The target is a methylated-DNA--[protein]-cysteine S-methyltransferase from Turicimonas, or possibly one domain of it. Enzymes of this family repair DNA by moving an alkyl group from a damaged base onto one of their own cysteines.

The site spans helices, strands and loops, mixing aromatic and aliphatic side chains with polar groups and exposed backbone. The binder is a 67-residue minibinder that meets it with two helices, the long loop between them and a short N-terminal tail. All structures and binding effects described here are computed predictions, and none has been measured.

Target sequence: MIKLKKYFLAQGHELALGELDGKLCLSDWIYSKNIKKKAQTLAKTYKTSYQYTDTPLLNEAAKQLDQYFIGRRKVFELPLLLTGTEFQNQVWQMLQNIPYGELWSYKHLAARMGNPEKFRAVANANGKNPLPFIIPCHRVIANNGTLGGYSLGTELKQFLINMEFDAENYEFNLTGE

Starting binder sequence: MRLLTPEEVVEQIFERVLRQASRSRIRRTRDGVPIRARRFSSSQLTFVFDFYFGIILRYLENEREDQ

Here is the predicted structure of the unmutated complex.
């Protein structure tokens, strides 16, 4: 059974996080018509159903995301199920090699995959990333230096890029000294 | 050590919002592409504040429940 959890970011910005059999497999905005379609498509593919219920994995994913956004986590340690085409999965796997605080161009990402001329197809797959933040698609920008697209909005992409580059100054100090 | 007051947390959020408003120190990608970042608008900075506020509140609530 595919299990979904709500993850609140800000007013009007709430994600659904989904897992199947102990692996994270999907996310999208709760209010997006795409989240229901994604969950139904995966349920059909894996001959199962979906429901909203918390799990130990989904609670751990939410905890790691909180740690990431307050500057206390740089690497996610979560099991993932990549559910795209062979090409999409290869792009999403290569994205995980981009170090925290580093940016690549789409051409560089495509070159690391063995074909720099496929950078437009790579950019398209990057925009369809099923697990933003955890798979760091925000660490890739357009070849002309603009941020390009981001599945969760360009403002959030720029925020993450700035935070990761200057992480020491974005880590929250939650103890008094 | 003690946990910060809500006022101290808000001050830290405001500092990060202001840092997001300043020009980025990031100059180039790994492969040498000059970065063309834009400044945030007022409404975008309000979003950043609300974003941090929600995450910090949840983080602090979770820390209490784990104790």
């Amino acid at each position: 059974m595919i299990k979904l959890k709500k993850y609140f970011l800000a007013q009007g910005h709430e994600l659904a996080l989904g897992e199947l059999d102990g692996k994270l497999c999907l996310s999208d905005w709760i209010y997006s018509k795409n989240i229901k379609k994604k969950a139904q498509t995966l349920a059909k593919t894996y001959k199962t159903s979906y429901q909203y219920t918390d799990t130990p994995l989904l609670n751990e994913a939410a905890k790691q995301l909180d740690q990431y956004f307050i500057g206390r986590r740089k690497v996610f340690e979560l099991p993932l199920l990549l559910t795209g085409t062979e090409f999409q999965n290869q792009v999403w796997q290569m994205l995980q090699n981009i170090p925290y605080g580093e940016l690549w161009s789409y051409k560089h990402l495509a070159a690391r995959m063995g074909n720099p001329e496929k950078f437009r197809a790579v950019a398209n797959a990057n925009g369809k990333n099923p697990l933003p933040f955890i798979i760091p698609c925000h660490r890739v920008i357009a070849n002309n230096g603009t941020l390009g697209g981001y599945s969760l909005g360009t403002e959030l992409k720029q925020f993450l890029i700035n935070m990761e580059f200057d992480a020491e100054n974005y880590e929250f100090n939650l103890t008094g000294e | 050590m003690r946990l910060l007051t809500p006022e101290e947390v808000v001050e830290q959020i405001f500092e990060r919002v202001l840092r997001q408003a300043s020009r980025s120190r990031i100059r180039r990608t790994r492969d040498g592409v000059p970065i063309r970042a834009r400044r945030f608008s007022s409404s975008q900075l309000t979003f950043v504040f609300d974003f941090y506020f929600g995450i910090i509140l949840r983080y602090l609530e979770n820390e209490r429940e784990d104790q």

Each round swaps binder residues in the baseline, meaning the best design so far, and is judged against it.

## Round 1: Ile13Trp

Binder Ile13, in the first helix, rests against target Phe172. The Ile13Trp variant is predicted to bind less tightly than the baseline and is dropped.

Tryptophan also reaches target Phe159 and Tyr170, hydrogen bonding to the latter's backbone, but binder Gln12 loses its hold on target Phe172 and Asn173. The large ring may gain its contacts at its neighbor's expense.

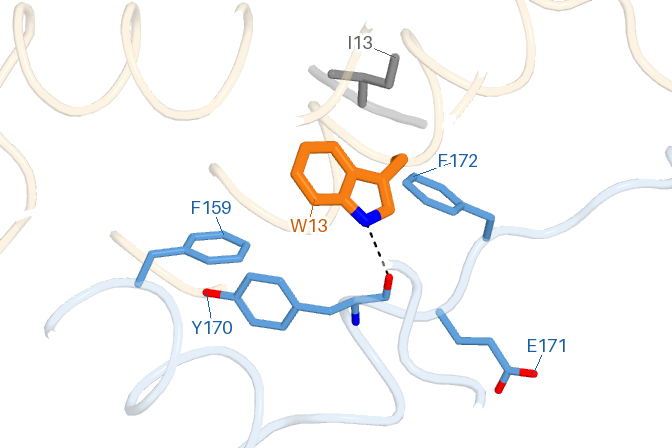
Ile13Trp, with the old side chain in gray, the new one in orange, and target Phe159, Tyr170, Glu171 and Phe172 in blue. Here and below, any dashes link polar atoms that lie close in one sampled model; the discussion ignores those that don't recur across predictions.

## Round 2: Leu3Tyr and Ile35Val

Leu3 in the binder's tail grazes target Leu174, while Ile35 in the long loop lies against target Leu103 and Ile141. By the model's reckoning, this variant is a stronger binder, and both swaps enter the baseline.

Tyr3 has no steady target contact, and the smaller Val35 keeps the same partners. The contacts do not explain the gain or show which swap supplies it.

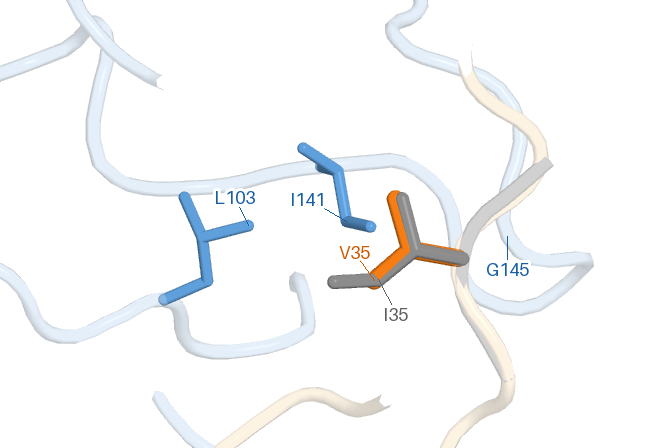
Ile35Val beside target Leu103, Ile141 and Gly145.

## Round 3: Gln20Ile and Thr29Gln

Gln20, in the binder's first helix, hydrogen bonds with target Asn162, Tyr170 and the Phe159 backbone. Thr29, in the long loop, touches target Leu103, Trp104 and Ile141. The pair reads as a predicted loss for binding and is discarded.

Ile20 stays in contact, but its side chain cannot hydrogen bond. Gln29 trades threonine's packing for target Glu102 and a bond to the Leu103 backbone. Either change could be costly.

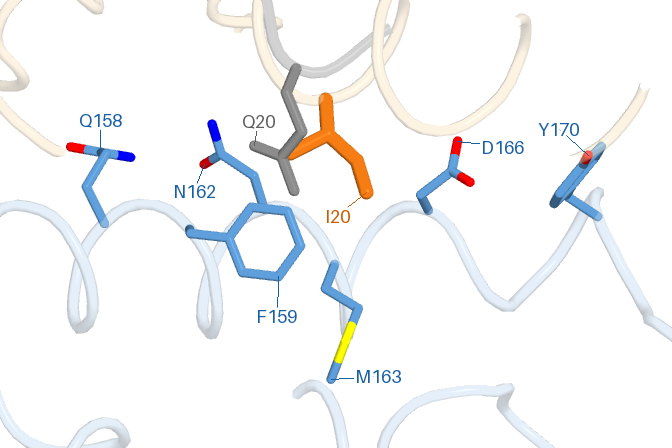
Gln20Ile with target Phe159, Asn162, Met163, Asp166 and Tyr170.

## Round 4: Phe51Trp and Asn62Phe

In the binder's second helix, Phe51 sits among target Leu9, Phe69, Leu156 and Phe159, and Asn62 brushes target Asp66. The computed verdict is detrimental, so the baseline stands.

Trp51 picks up target Ala10 and Glu155 but leaves Phe69, and Phe62 meets target Lys63. Tryptophan may fit this hydrophobic pocket less well, though its effect is not isolated.

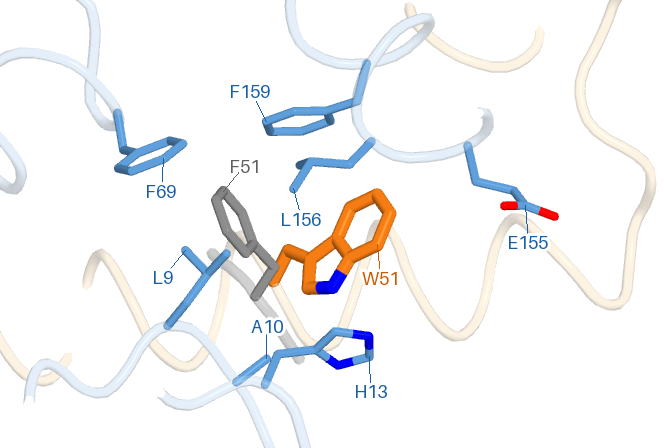
Phe51Trp among target Leu9, Ala10, Phe69, Glu155, Leu156 and Phe159.

## Round 5: Gly54Asn

Gly54, in the binder's second helix, scarcely reaches target Leu9. The variant's predicted affinity rises above the baseline's, and Gly54Asn is carried forward.

Asn54 lies against target Phe8 and hydrogen bonds to the Leu9 backbone, while binder Ile55 also gains contact with Leu9. A small polar side chain seems to suit this exposed strand, and replacing glycine may also steady the helix.

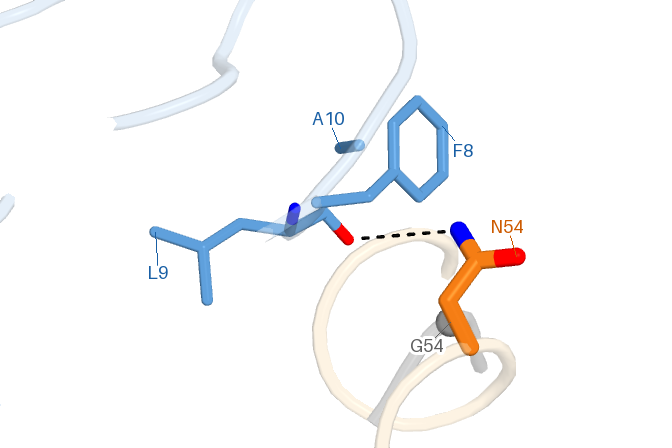
Gly54Asn next to target Phe8, Leu9 and Ala10.

## Round 6: Met1Asn

Met1, at the tip of the binder's tail, leans on target Thr175. The Met1Asn variant is expected to bind about as well as the baseline and is not adopted.

Asn1 finds no lasting partner, which suggests that this terminal contact contributes little.

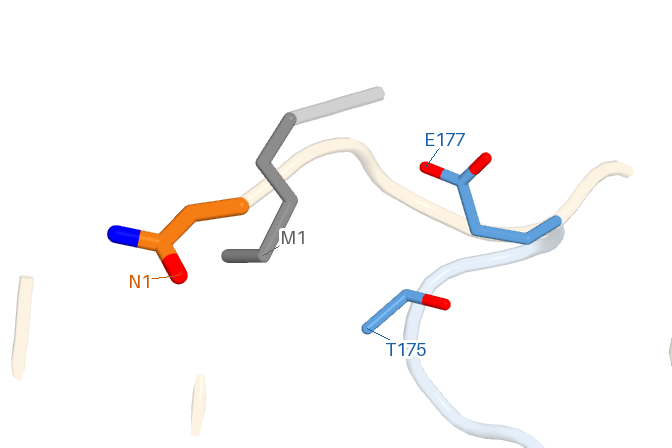
Met1Asn near target Thr175 and Glu177.

## Round 7: Ile26Arg and Arg30Asn

In the binder's long loop, Ile26 touches target Leu103, Ile161 and Phe165. Binder Arg30 forms a salt bridge with target Glu102, touches Trp104 and pairs backbones with Leu103. The model rates this variant about as good a binder as the baseline, which stays.

Arg26 has no steady contact, and Asn30 loses the salt bridge but keeps the backbone pairing. Binder Arg27 gains bonds to the backbones of target Gly101 and Ile161, perhaps offsetting the losses.

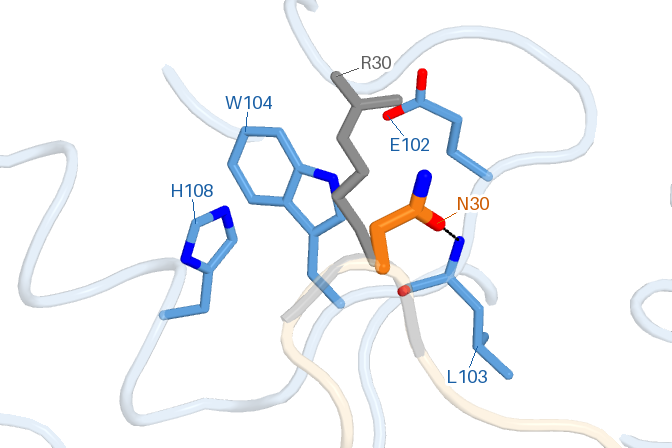
Arg30Asn with target Glu102, Leu103, Trp104 and His108.

## Round 8: Ile55Gly

Ile55, in the binder's second helix, nestles against target Leu9, Asp66 and Phe69. Ile55Gly amounts to a large predicted loss for binding and is rejected.

Gly55 only skims target Ile70, and binder Asn54 loses its bond to target Leu9. Removing the side chain probably leaves a hydrophobic gap and loosens the helix.

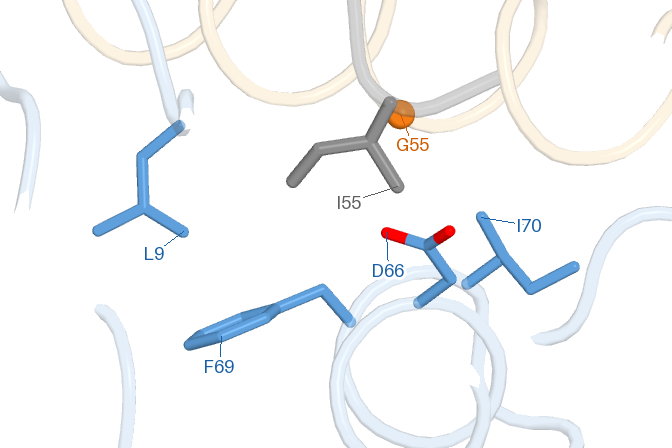
Ile55Gly facing target Leu9, Asp66, Phe69 and Ile70.

## Round 9: Asn54Trp and Ile55Asn

Binder Asn54 engages target Phe8 and the Leu9 backbone, and its neighbor Ile55 covers target Leu9, Asp66 and Phe69. The model's verdict is strongly detrimental, and neither swap is kept.

Trp54 touches target Phe8 and Ala10 without the hydrogen bond. Asn55 retains only Phe69, bonding to its backbone. As with glycine, losing hydrophobic bulk at position 55 is a plausible cause, although tryptophan may share the blame.

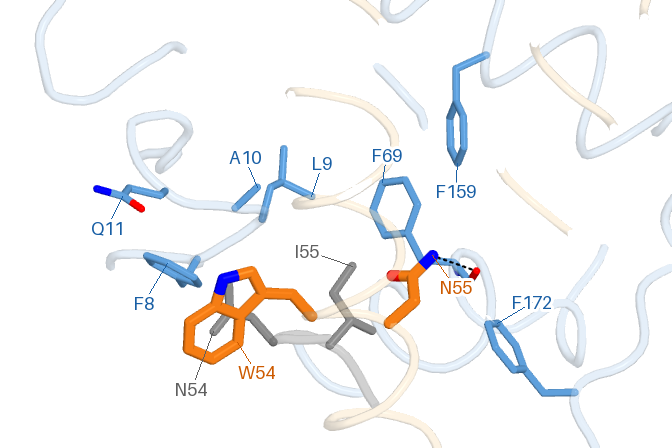
Asn54Trp and Ile55Asn with target Phe8, Leu9, Ala10 and Phe69.

## Round 10: Met1Gln and Ile56Phe

Binder Met1 touches target Thr175, and Ile56, in the second helix, touches target Phe172. Computed affinity climbs above the baseline's, so both swaps are carried forward.

Each new residue keeps the same partner, and binder Arg2 gains a backbone hydrogen bond with target Gly176. Aromatic packing between Phe56 and target Phe172 could help, as could a better seated tail, but the two effects cannot be separated.

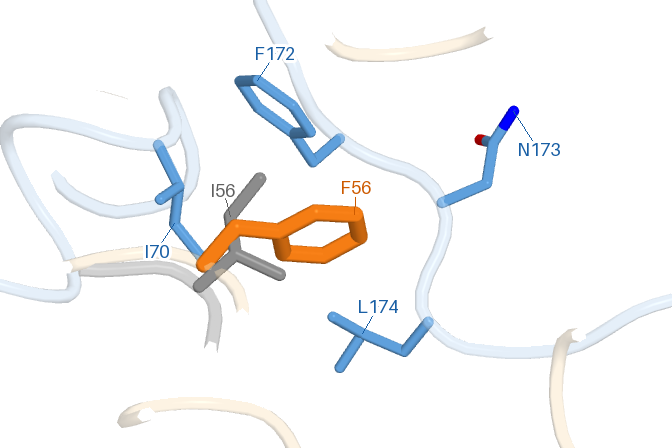
Ile56Phe beside target Ile70, Phe172, Asn173 and Leu174.

## Round 11: Phe51Ile

Binder Phe51 now contacts target Leu9, Phe69 and Phe159. According to the prediction, the Phe51Ile variant should bind about as tightly as the baseline, which keeps phenylalanine.

Ile51 makes only glancing contact with the pocket. An aromatic ring appears dispensable here, though the contacts do not explain why looser packing costs so little.

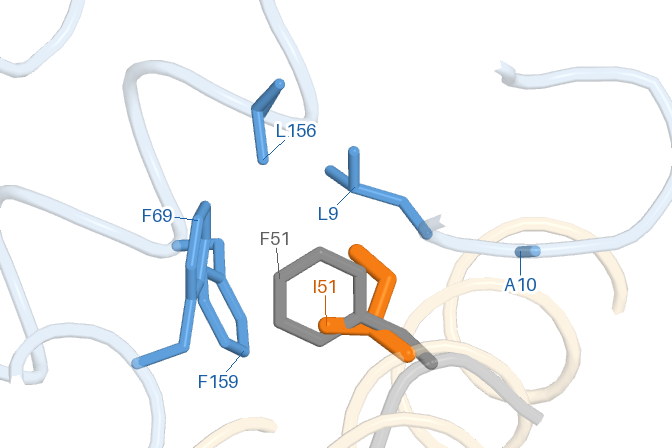
Phe51Ile among target Leu9, Ala10, Phe69, Leu156 and Phe159.

## Round 12: Pro34Arg and Tyr52Phe

Pro34, in the binder's long loop, skirts target Asn144 and Gly145. Tyr52, in the second helix, presses on target Phe159 and Phe172. By the model's reckoning, this variant is a far weaker binder, and it is set aside.

Arg34 remains peripheral, while Phe52 keeps both partners and adds target Tyr170. These contacts offer no explanation for the drop.

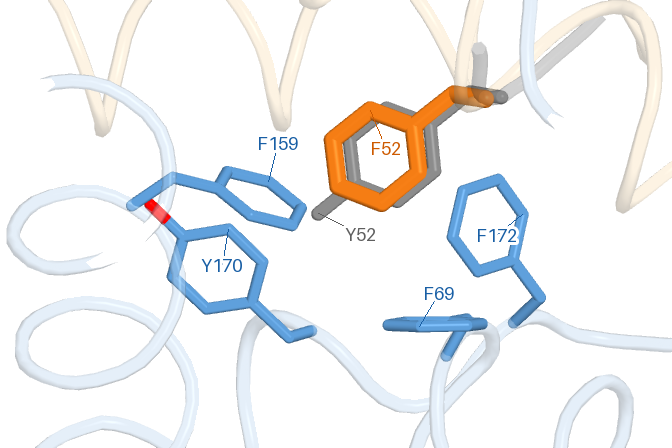
Tyr52Phe with target Phe69, Phe159, Tyr170 and Phe172.

## Round 13: Ala37Leu

Ala37, in the binder's long loop, makes faint contact with target Gln158. Ala37Leu comes out as a heavy loss for predicted binding and is not kept.

Leu37 reaches target Ile161, but binder Arg16 loses its hydrogen bond to target Glu171, and binder Gln20 loses those to target Phe159 and Tyr170. The added bulk may nudge the first helix out of position.

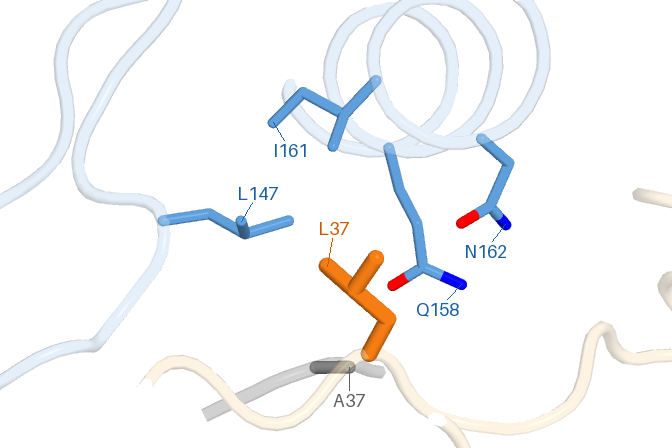
Ala37Leu near target Leu147, Gln158, Ile161 and Asn162.

## Round 14: Gln20Met and Phe51Met

Binder Gln20 bonds with target Phe159, Asn162 and Tyr170, while binder Phe51 lies against target Leu9, Phe69 and Phe159. The computed verdict is severely detrimental, leaving the baseline unchanged.

Met51 preserves those partners. Met20 makes no hydrogen bonds, and binder Arg16 lets go of target Tyr170 and Glu171. Together with round 3, this suggests that glutamine's polar network matters, though neither round changes it alone.

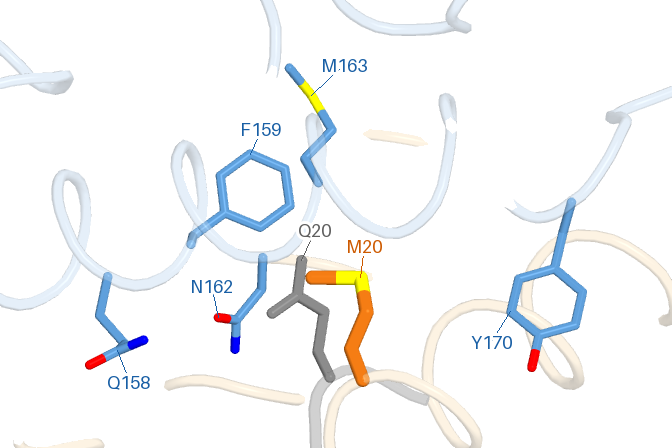
Gln20Met with target Phe159, Asn162, Met163 and Tyr170.

## Round 15: Arg16Leu and Phe56Pro

Arg16, in the binder's first helix, lies along target Tyr170 and Phe172 and bonds to the Glu171 backbone. Binder Phe56 also touches Phe172. Predicted affinity sinks far below the baseline's, and both swaps are dropped.

The binder shifts on the target, with Leu16 meeting target Ile70, Met163 and Phe172, and Pro56 just grazing target Gln11. Proline probably distorts the second helix, and leucine cannot replace arginine's hydrogen bonding, so either may contribute.

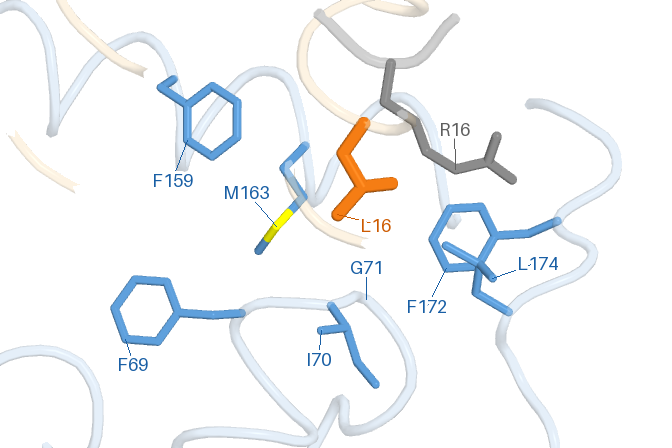
Arg16Leu with target Ile70, Phe159, Met163 and Phe172.

## Round 16: Pro34Arg

Binder Pro34 sits at the fringe of target Asn144 and Gly145. The Pro34Arg variant is expected to bind about as well as the baseline, so proline stays.

Arg34 is just as loosely engaged. This points to Tyr52Phe as the likely source of the loss in round 12, implying that the tyrosine hydroxyl matters even though it shows no hydrogen bond to the target.

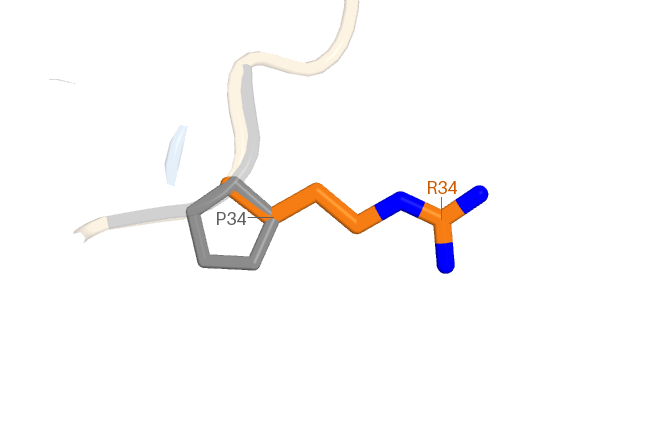
Pro34Arg, with no target residue near enough to be drawn.

## Round 17: Tyr52Glu and Arg58Tyr

In the binder's second helix, Tyr52 touches target Phe159 and Phe172, while Arg58 forms a salt bridge with target Asp66 and bonds to the Phe8 backbone. The model makes this variant a much weaker binder, and the baseline holds.

Glu52 keeps only Phe159, and Tyr58 merely rests on Asp66. A negative charge among aromatic rings and the loss of arginine's polar bonds are both plausible costs.

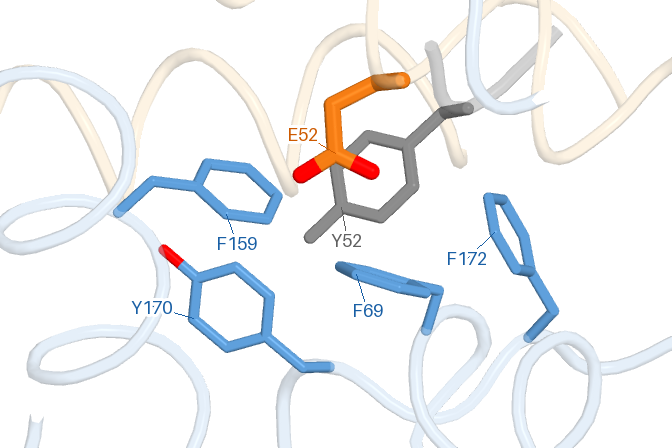
Tyr52Glu among target Phe69, Phe159, Tyr170 and Phe172.

## The resulting design

The best design overall is the one from round 10, carrying Met1Gln, Leu3Tyr, Ile35Val, Gly54Asn and Ile56Phe. It is predicted to bind far better than the start, and its interface is modelled with confidence.

Final binder sequence: QRYLTPEEVVEQIFERVLRQASRSRIRRTRDGVPVRARRFSSSQLTFVFDFYFNIFLRYLENEREDQ

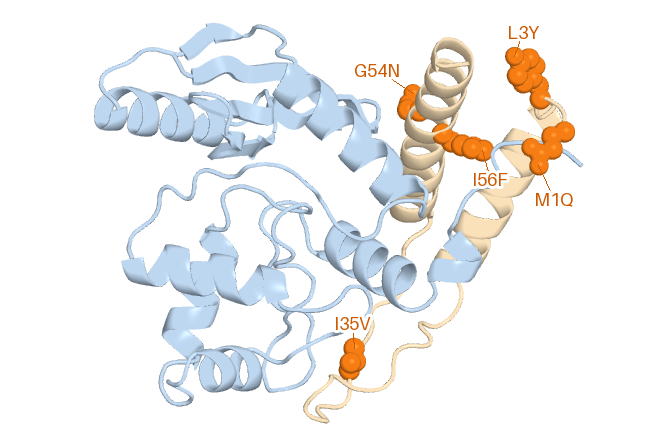
The final complex, with the target in pale blue, the binder in pale orange and side chains that differ from the start as orange spheres.

## What this target wants

The predictions favor a hydrophobic face on the binder's second helix, covering target Phe69, Phe159 and Phe172. Binder Ile55 and Tyr52 have the strongest support, the first apparently for its nonpolar bulk and the second for something phenylalanine cannot supply. Position 51 accepts phenylalanine or isoleucine, and Phe56 is favored as part of a pair. Asn54, against target Phe8, is the only swap that helps when tried alone, although its bond to the target's Leu9 backbone is absent from the final model.

Around this core, the predictions favor keeping binder Arg16, Gln20 and Arg58, polar side chains that bond to the target's backbone, though that evidence comes from paired swaps. Binder positions 1 and 34 tolerate change, as do 26 and 30 together. The models argue against extra bulk at 13 or 37, glycine at 55 and, less directly, asparagine at 55, glutamate at 52 or proline at 56. A new contact seems to be worth little when it displaces the first helix's hydrogen bonds to the target.